# Editing a nanobody against a radical SAM protein

The target is a radical SAM protein from Candidatus Enterovibrio luxaltus, possibly just one domain of it. Its site combines a helix, a strand and neighbouring loops.

Target sequence: MEVKSLTLDKVQAMKEIGVTHPRFGLQTFNQEWRNNFNLTASIEQIKSASKILNDNFDYVSFDILYGMNGQSIEEMEIDLEQVISLNTSNIDIYPIDNVMT

Starting nanobody (VHH): QVQLQESGGGLVQAGGSLRLSCAASERIDSLSEMGWFRQGPGKEREFAAAIVFSLDFAYYADSVKGRFTISRDNDKNTVYLQMNSLKPDDTAVYYCAAHNSPSPSISLRASFFDYWGQGTQVTVSS

Backbone model:
Amino acid sequence: MEVKSLTLDKVQAMKEIGVTHPRFGLQTFNQEWRNNFNLTASIEQIKSASKILNDNFDYVSFDILYGMNGQSIEEMEIDLEQVISLNTSNIDIYPIDNVMT
Amino acid sequence: QVQLQESGGGLVQAGGSLRLSCAASERIDSLSEMGWFRQGPGKEREFAAAIVFSLDFAYYADSVKGRFTISRDNDKNTVYLQMNSLKPDDTAVYYCAAHNSPSPSISLRASFFDYWGQGTQVTVSS
Repeated sequence: MEVKSLTLDKVQAMKEIGVTHPRFGLQTFNQEWRNNFNLTASIEQIKSASKILNDNFDYVSFDILYGMNGQSIEEMEIDLEQVISLNTSNIDIYPIDNVMT
Repeated sequence: QVQLQESGGGLVQAGGSLRLSCAASERIDSLSEMGWFRQGPGKEREFAAAIVFSLDFAYYADSVKGRFTISRDNDKNTVYLQMNSLKPDDTAVYYCAAHNSPSPSISLRASFFDYWGQGTQVTVSS
């Protein structure tokens, strides 16, 4: 599920059908990689969505991609630190080959 | 089943240092992650530090960042927590914890971790 489209109405609908462990794709906080993947949610939208999710669910999981061609270890660590700062329950880390094909 | 045994706790003056050890009963390079939680008097158990082995990535609670360092020795199946600039508020039982998963994950929650040690007391006097 994409964070850009998250609304309070959608959160309520998720609760009504029994979702307890929502999982969302963030992929990266690096703007150049976001542009390359056509990820249109802004960093501000991501932060707003994470607050809504953390306020409404006991367990929230975000996905972070790694292994982009040309990604440095330092760039990966910055992404991990950024998503940790969202105070979420879990961060799943996936190689790009599993997502983009 | 992974068994974890902490050691290195004790009494120390404020500003001092301690190093905790956590020995695992199996190879730590077969686990996804190990870390440390702590529980102070009358408080909930809280995250302190952890390391994700496949990524060699360490992360810390804000309250200990810059003062605590987690490290590992694969040959000894041991994870260490170096605690510097200790404060009375660091007084707690420190628990070693481990998680095993097919893919790397990061969490600050105790419920994420499957295996736990018995704890070692750290007391920081003023």

Residues are numbered sequentially along each chain. All structures and outcomes here are computed, and none has been confirmed by experiment.

At the start, the binder's CDR3 runs along the target's strand, with P104 and I106 making backbone hydrogen bonds to I93 and I91. From CDR2, F57 rests against the target's helix. Edits always name binder residues, and each variant is compared with the running best, initially the starting design.

## 1. S103R and F112L

Q: Do S103R and F112L, both in CDR3, cost us any predicted binding?

A: No, predicted binding improves, and this variant becomes the running best. S103 has no stable contact, whereas R103 reaches the target's D92 and Y94. F112 only grazes the target's N90, whereas L112 settles against it and the target's Y59. Binder L108 gains a backbone hydrogen bond with S89, while S105 and S107 lose their bonds to D92 and S89. Arginine's reach and leucine's flexibility may both help, but their contributions cannot be separated.

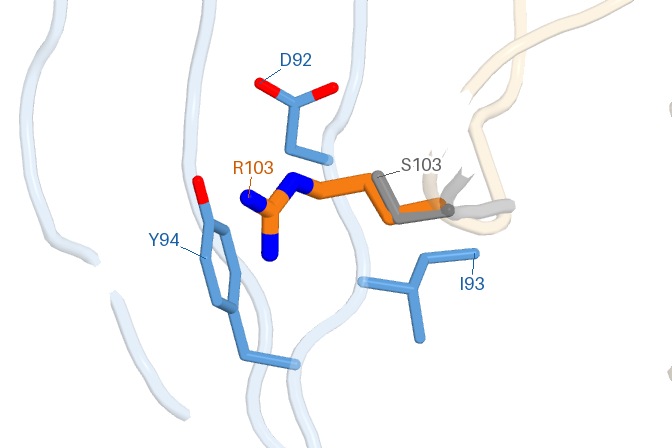
S103R beside target D92, I93 and Y94, with the old side chain gray, the new one orange and target residues blue. Dashes in these pictures mark polar contacts in a single prediction; only those that persist from model to model count as bonds in the text.

## 2. L108N

Q: Evaluate the effect of L108N, in CDR3, on predicted affinity.

A: Predicted affinity decreases. Asparagine keeps leucine's backbone bond with the target's S89, lies against that residue and adds a hydrogen bond to the T88 backbone. These extra contacts do not explain the loss, and L108 stays.

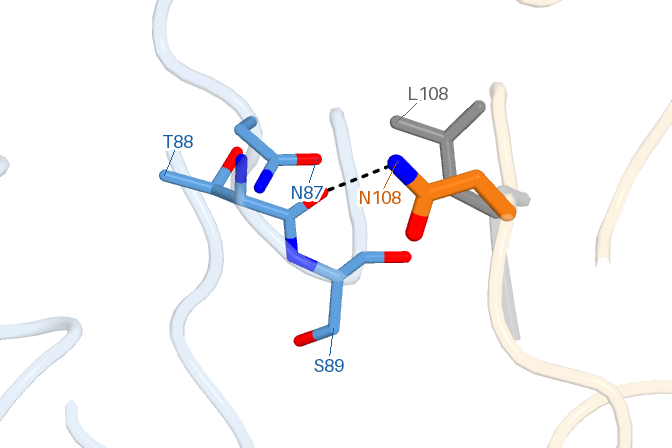
L108N with target N87, T88 and S89.

## 3. L108G

Q: Is predicted binding lower or higher after L108G?

A: Much lower. The model cannot place this variant reliably, so no contacts can be compared. L108 bonds to the target's S89 through its backbone, which suggests that its side chain may help hold the loop in shape.

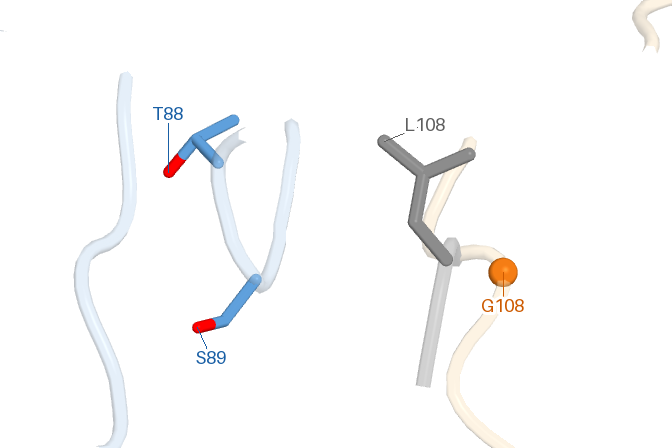
L108G with target T88 and S89.

## 4. S111Y

Q: Is the modelled interaction likely to be reinforced by S111Y, in CDR3?

A: Yes, it is predicted to be reinforced, and Y111 joins the running best. Serine makes no lasting contact, but tyrosine hydrogen-bonds to the backbone of the target's D58, plausibly because its ring carries the hydroxyl much farther out. Binder R109 also gains hydrogen bonds to the backbone and side chain of the target's N87.

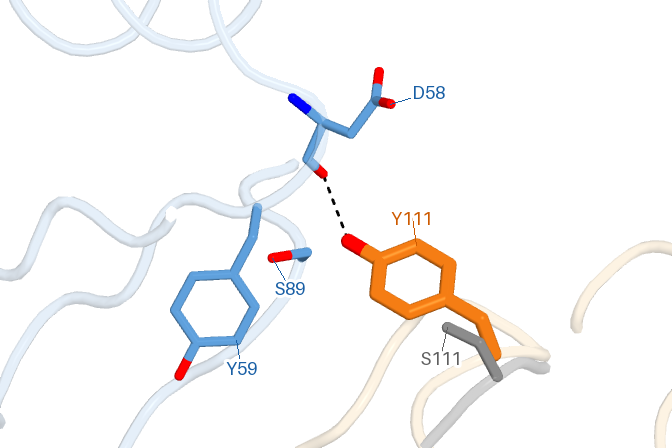
S111Y with target D58, Y59 and S89.

## 5. Y111G and L112F

Q: Classify predicted binding after Y111G and L112F as increased, decreased or unchanged.

A: Sharply decreased. G111 loses the bond to the target's D58 and only brushes its Y59. F112 keeps leucine's contacts with target Y59 and S89 and adds H21 and N90, while binder R109 loses its bond to the N87 backbone. The wider contact apparently cannot replace tyrosine, although this pair alone cannot assign the blame.

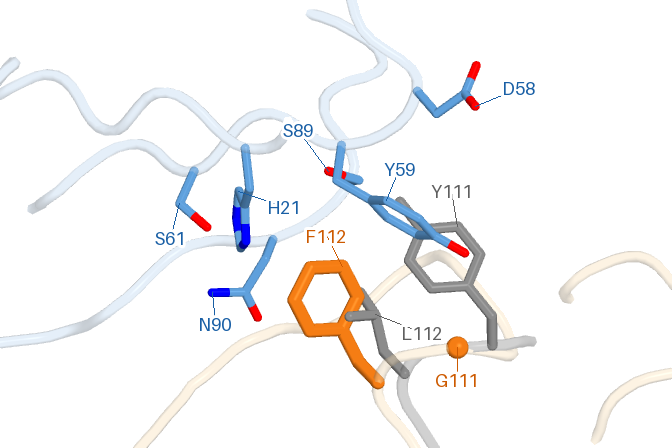
Y111G and L112F with target H21, D58, Y59, S61, S89 and N90.

## 6. L112G

Q: Does L112G cost us any predicted binding?

A: Yes, predicted binding falls. Leucine lies against the target's Y59 and S89, and glycine has no side chain to do so. Binder Y111 picks up contacts with both, while R103 loses a hydrogen bond to Y94. Leucine probably supplies useful nonpolar cover for the target's tyrosine ring.

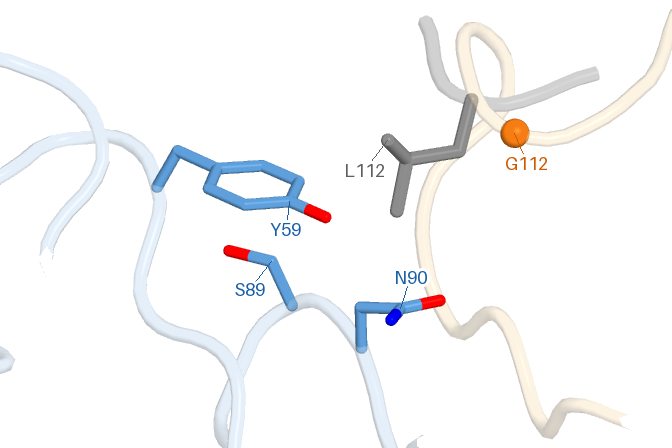
L112G with target Y59, S89 and N90.

## 7. N100E and P104V

Q: Evaluate the effect of N100E and P104V, both in CDR3, on predicted affinity.

A: Predicted affinity increases, and both edits enter the running best. Position 100 has no stable target contact before or after. V104 keeps proline's backbone bond with the target's I93 and also nestles against that residue. Binder S105 regains its bond to D92, while R103 stops lying against D92 and Y94. Valine favors strand geometry and suits a hydrophobic neighbour, but an indirect contribution from E100 remains possible.

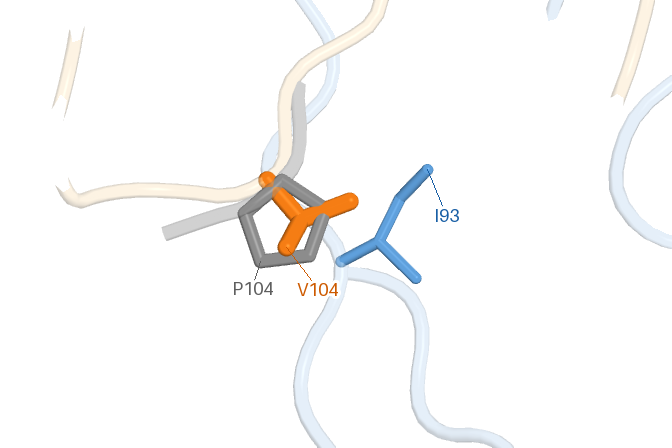
P104V with target I93.

## 8. S105T

Q: Is predicted binding lower or higher after S105T, in CDR3?

A: Neither; the prediction is essentially the same, and S105 stays. Serine hydrogen-bonds to the target's D92, whereas threonine only skims the strand from N90 to I93. That bond therefore seems dispensable.

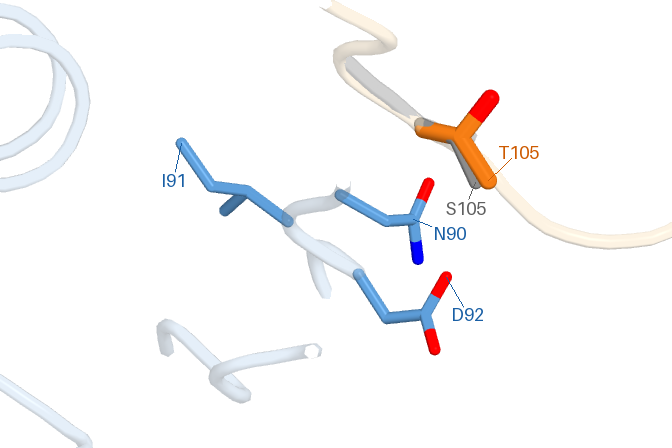
S105T with target N90, I91 and D92.

## 9. L31F

Q: Is the modelled interaction likely to be reinforced by L31F, in CDR1?

A: No, it is predicted to stay about as it is, and L31 remains. Neither side chain makes lasting contact with the target, so the added ring presumably has nothing to engage.

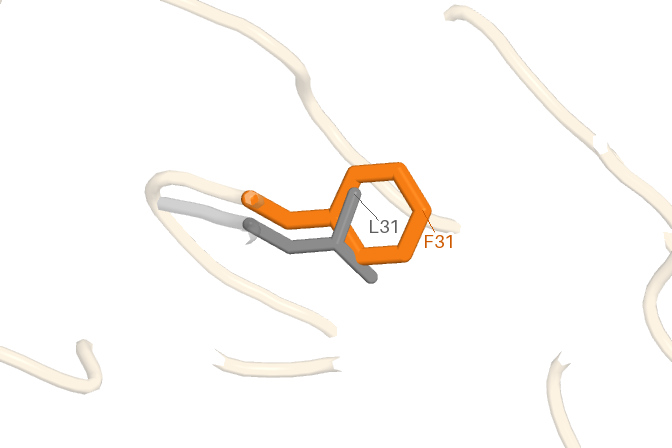
L31F, with no target residue near enough to draw.

## 10. S105I and I106V

Q: Classify predicted binding after S105I and I106V, both in CDR3, as increased, decreased or unchanged.

A: Decreased. I105 trades the bond to the target's D92 for contact with N90. I106 fills a hydrophobic patch formed by the target's L80, I84, I91 and I93; the shorter valine keeps the backbone bond to I91 but no longer reaches L80 or I93. Since S105T tolerates losing the D92 bond, poorer filling is a plausible cause, though neither edit is tested alone.

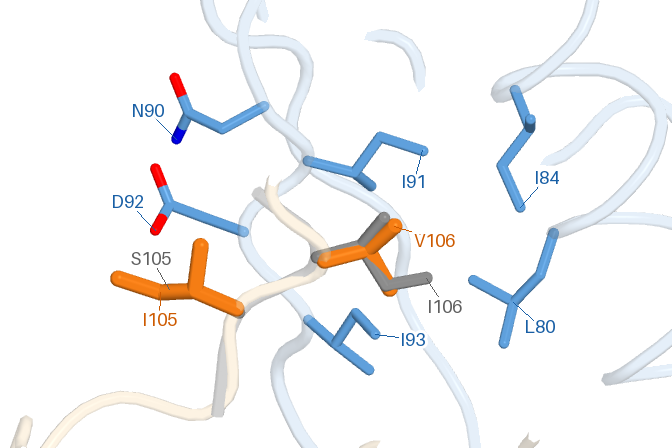
S105I and I106V with target L80, I84 and N90 through I93.

## 11. Y111G

Q: Does Y111G on its own cost us any predicted binding?

A: Yes, the predicted loss is large. The bond to the target's D58 backbone disappears, and binder R109 loses its bond to the N87 side chain. New contacts from binder S107, L108 and L112 do not compensate. Together with S111Y, this suggests that tyrosine both anchors the loop and helps position R109.

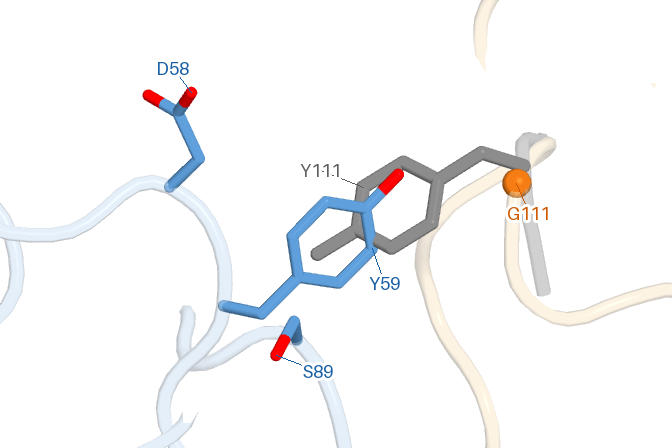
Y111G with target D58, Y59 and S89.

## 12. S54A and S105T

Q: Evaluate the effect of S54A, in CDR2, and S105T on predicted affinity.

A: There is no discernible predicted effect, and neither edit is kept. Position 54 has no stable target contact as serine or alanine. T105 again gives up the bond to the target's D92 and only grazes the strand, consistent with that bond contributing little.

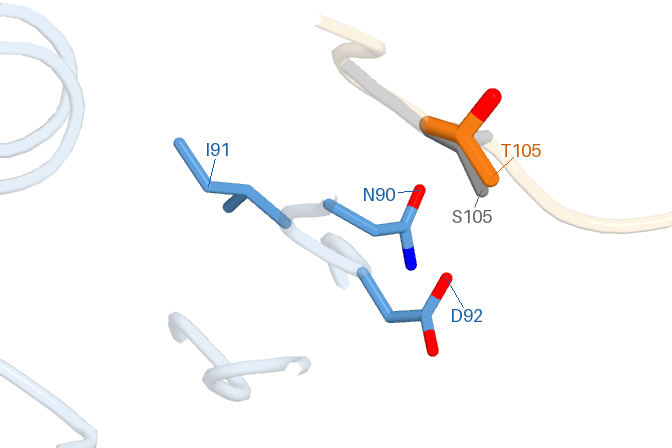
S105T with target N90, I91 and D92.

## 13. S105M and L108V

Q: Is predicted binding lower or higher after S105M and L108V?

A: Far lower. M105 loses the bond to the target's D92 and makes only glancing contact. V108 keeps the backbone bond with S89 and lies against it, while binder R109 loses its bond to the N87 side chain and S107 gains one to N90. Earlier edits at 108 make valine a suspect, but methionine may share the cost.

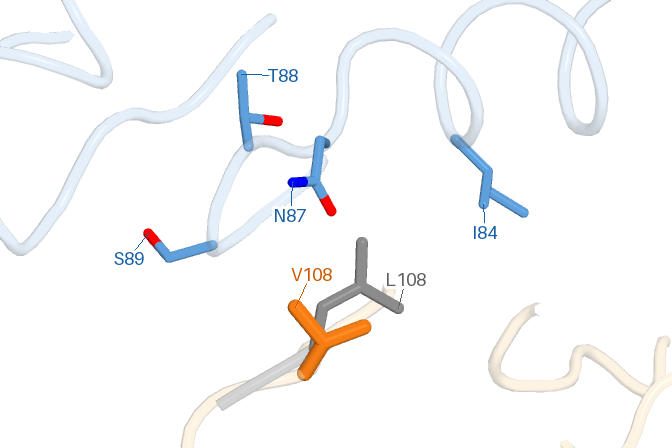
L108V with target I84, N87, T88 and S89.

## 14. V104F

Q: Is the modelled interaction likely to be reinforced by V104F?

A: No, it is predicted to be undermined. The backbone bond with the target's I93 survives, but the side chain leaves I93 for the target's Y66. A compact residue probably fits beside this strand better than an aromatic ring does.

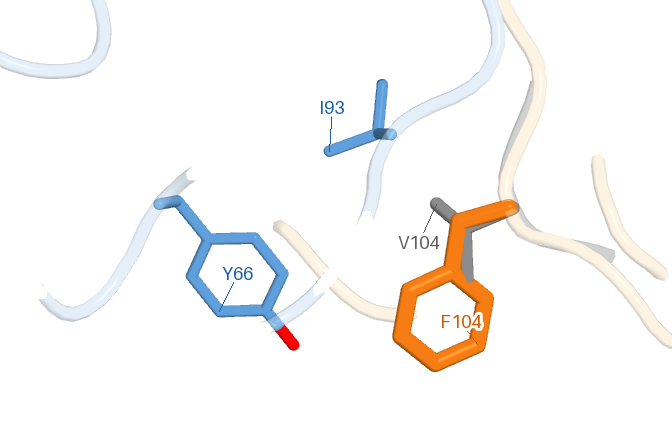
V104F with target Y66 and I93.

## 15. L112H

Q: Classify predicted binding after L112H as increased, decreased or unchanged.

A: Greatly decreased. Leucine's close contact with the target's Y59 and S89 gives way to a light touch on S89 and N90. Histidine's flat, polar ring seems a poor substitute for an aliphatic side chain here.

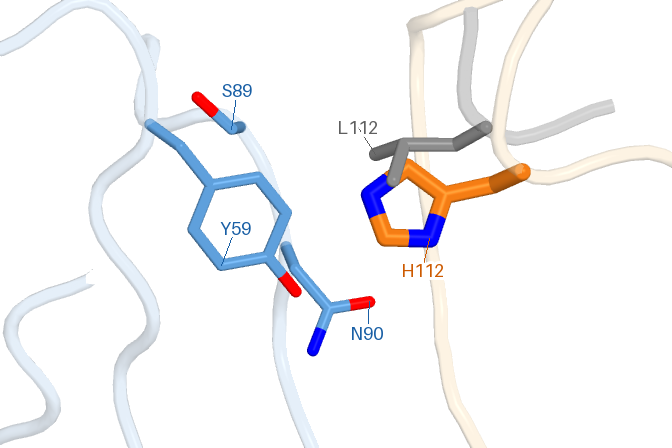
L112H with target Y59, S89 and N90.

## 16. R103W and V104Y

Q: Do R103W and V104Y cost us any predicted binding?

A: Yes, predicted binding drops. R103 hydrogen-bonds to the target's Y94, despite sitting near the like-charged R23. Tryptophan removes that possible repulsion but finds no stable contact. Y104 keeps both the backbone bond and the side-chain contact with I93. The lost Y94 bond or the bulk at 104 could be responsible.

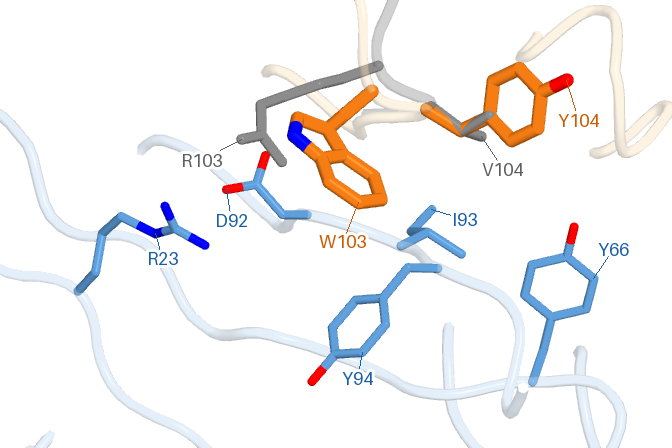
R103W and V104Y with target R23, Y66, D92, I93 and Y94.

## 17. L112A

Q: Evaluate the effect of L112A on predicted affinity.

A: Predicted affinity decreases steeply. Alanine appears too short to keep leucine's contacts with the target's Y59 and S89, and binder S105 loses its bond to D92. The contacts do not settle why this costs more than L112G, which is made on an earlier running best.

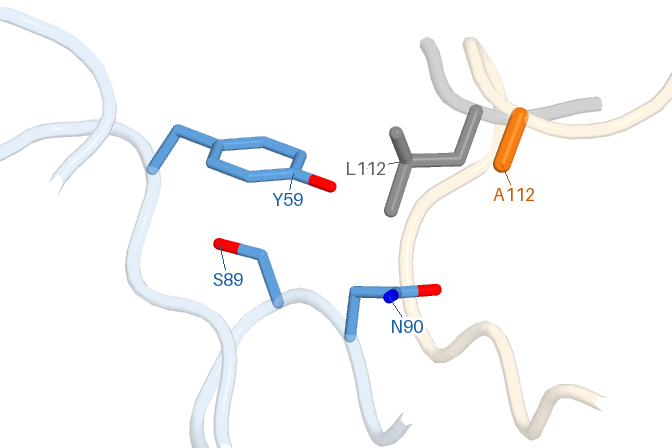
L112A with target Y59, S89 and N90.

## 18. L108K

Q: Is predicted binding lower or higher after L108K?

A: Much lower. Lysine keeps the backbone bond with the target's S89 and adds a hydrogen bond to the I84 backbone. Binder S107 gains a bond to N90, while R109 loses one to the N87 side chain. As with asparagine, an added bond brings no predicted benefit, perhaps because leucine supports the loop in a way these contacts do not show.

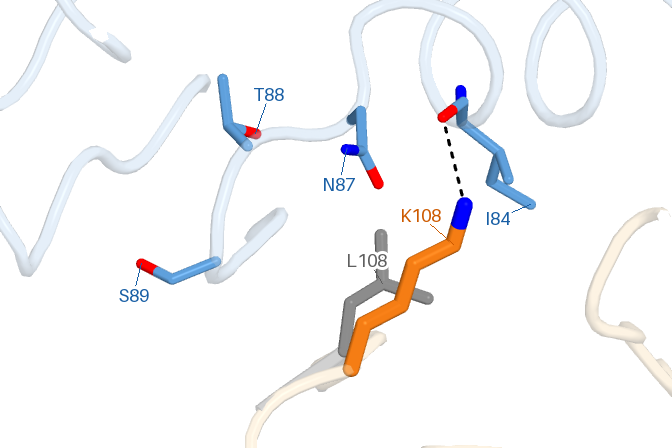
L108K with target I84, N87, T88 and S89.

## 19. F57V and S107R

Q: Is the modelled interaction likely to be reinforced by F57V, in CDR2, and S107R, in CDR3?

A: No, it is predicted to remain about level, and neither edit is kept. F57 spans the target's E77, L80, E81 and I84, whereas valine reaches only L80. Binder I106 also loses contact with L80. R107 hydrogen-bonds to the target's N90, which serine only brushes. A loss and a gain may cancel, or both edits may matter little.

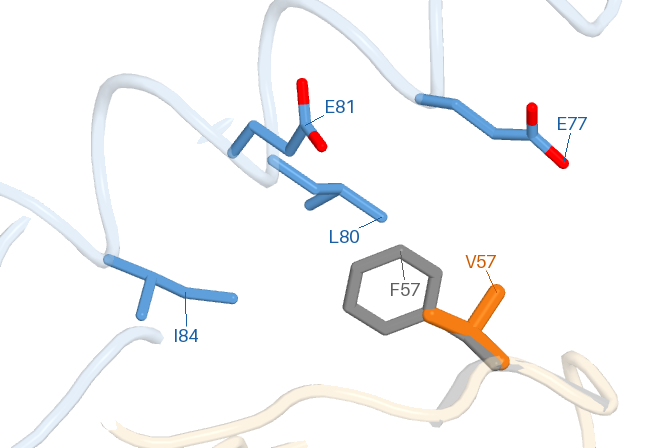
F57V with target E77, L80, E81 and I84.

## What this target wants from a binder

The overall best is variant 7, which carries N100E, S103R, P104V, S111Y and F112L. Its predicted binding is far better than that of the starting design, and its interface is modelled with confidence.

Final sequence: QVQLQESGGGLVQAGGSLRLSCAASERIDSLSEMGWFRQGPGKEREFAAAIVFSLDFAYYADSVKGRFTISRDNDKNTVYLQMNSLKPDDTAVYYCAAHESPRVSISLRAYLFDYWGQGTQVTVSS

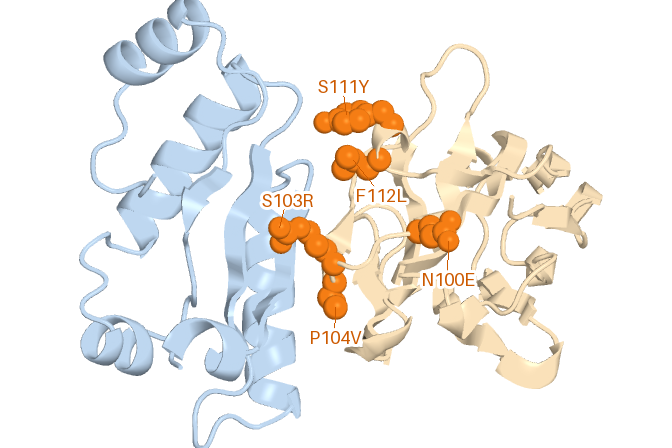
The final complex, with the target pale blue, the binder pale orange and side chains that differ from the start as orange spheres.

The predictions favor a CDR3 that pairs with the target's strand and loop through backbone bonds, from binder positions 104, 106 and 108 to I93, I91 and S89. They favor compact valine at 104 and, less certainly, isoleucine at 106 to fill the hydrophobic patch. Leucine is preferred at 108, and again at 112, where it covers the target's Y59 and S89. Tyrosine at 111 reaches the D58 backbone, and the arginines at 103 and 109 bond to Y94 and N87.

Outside CDR3, binder L55 meets the target's I93, binder F57 and Y59 lie on the helix, and framework K65 forms a salt bridge with E81. No variant isolates their contributions.

The predictions tolerate the edits tried at binder positions 31 and 54, and threonine at 105. They disfavor aromatic rings at 104, glycine at 111, tiny or polar residues at 112, and every replacement tried for L108, even those that add a hydrogen bond.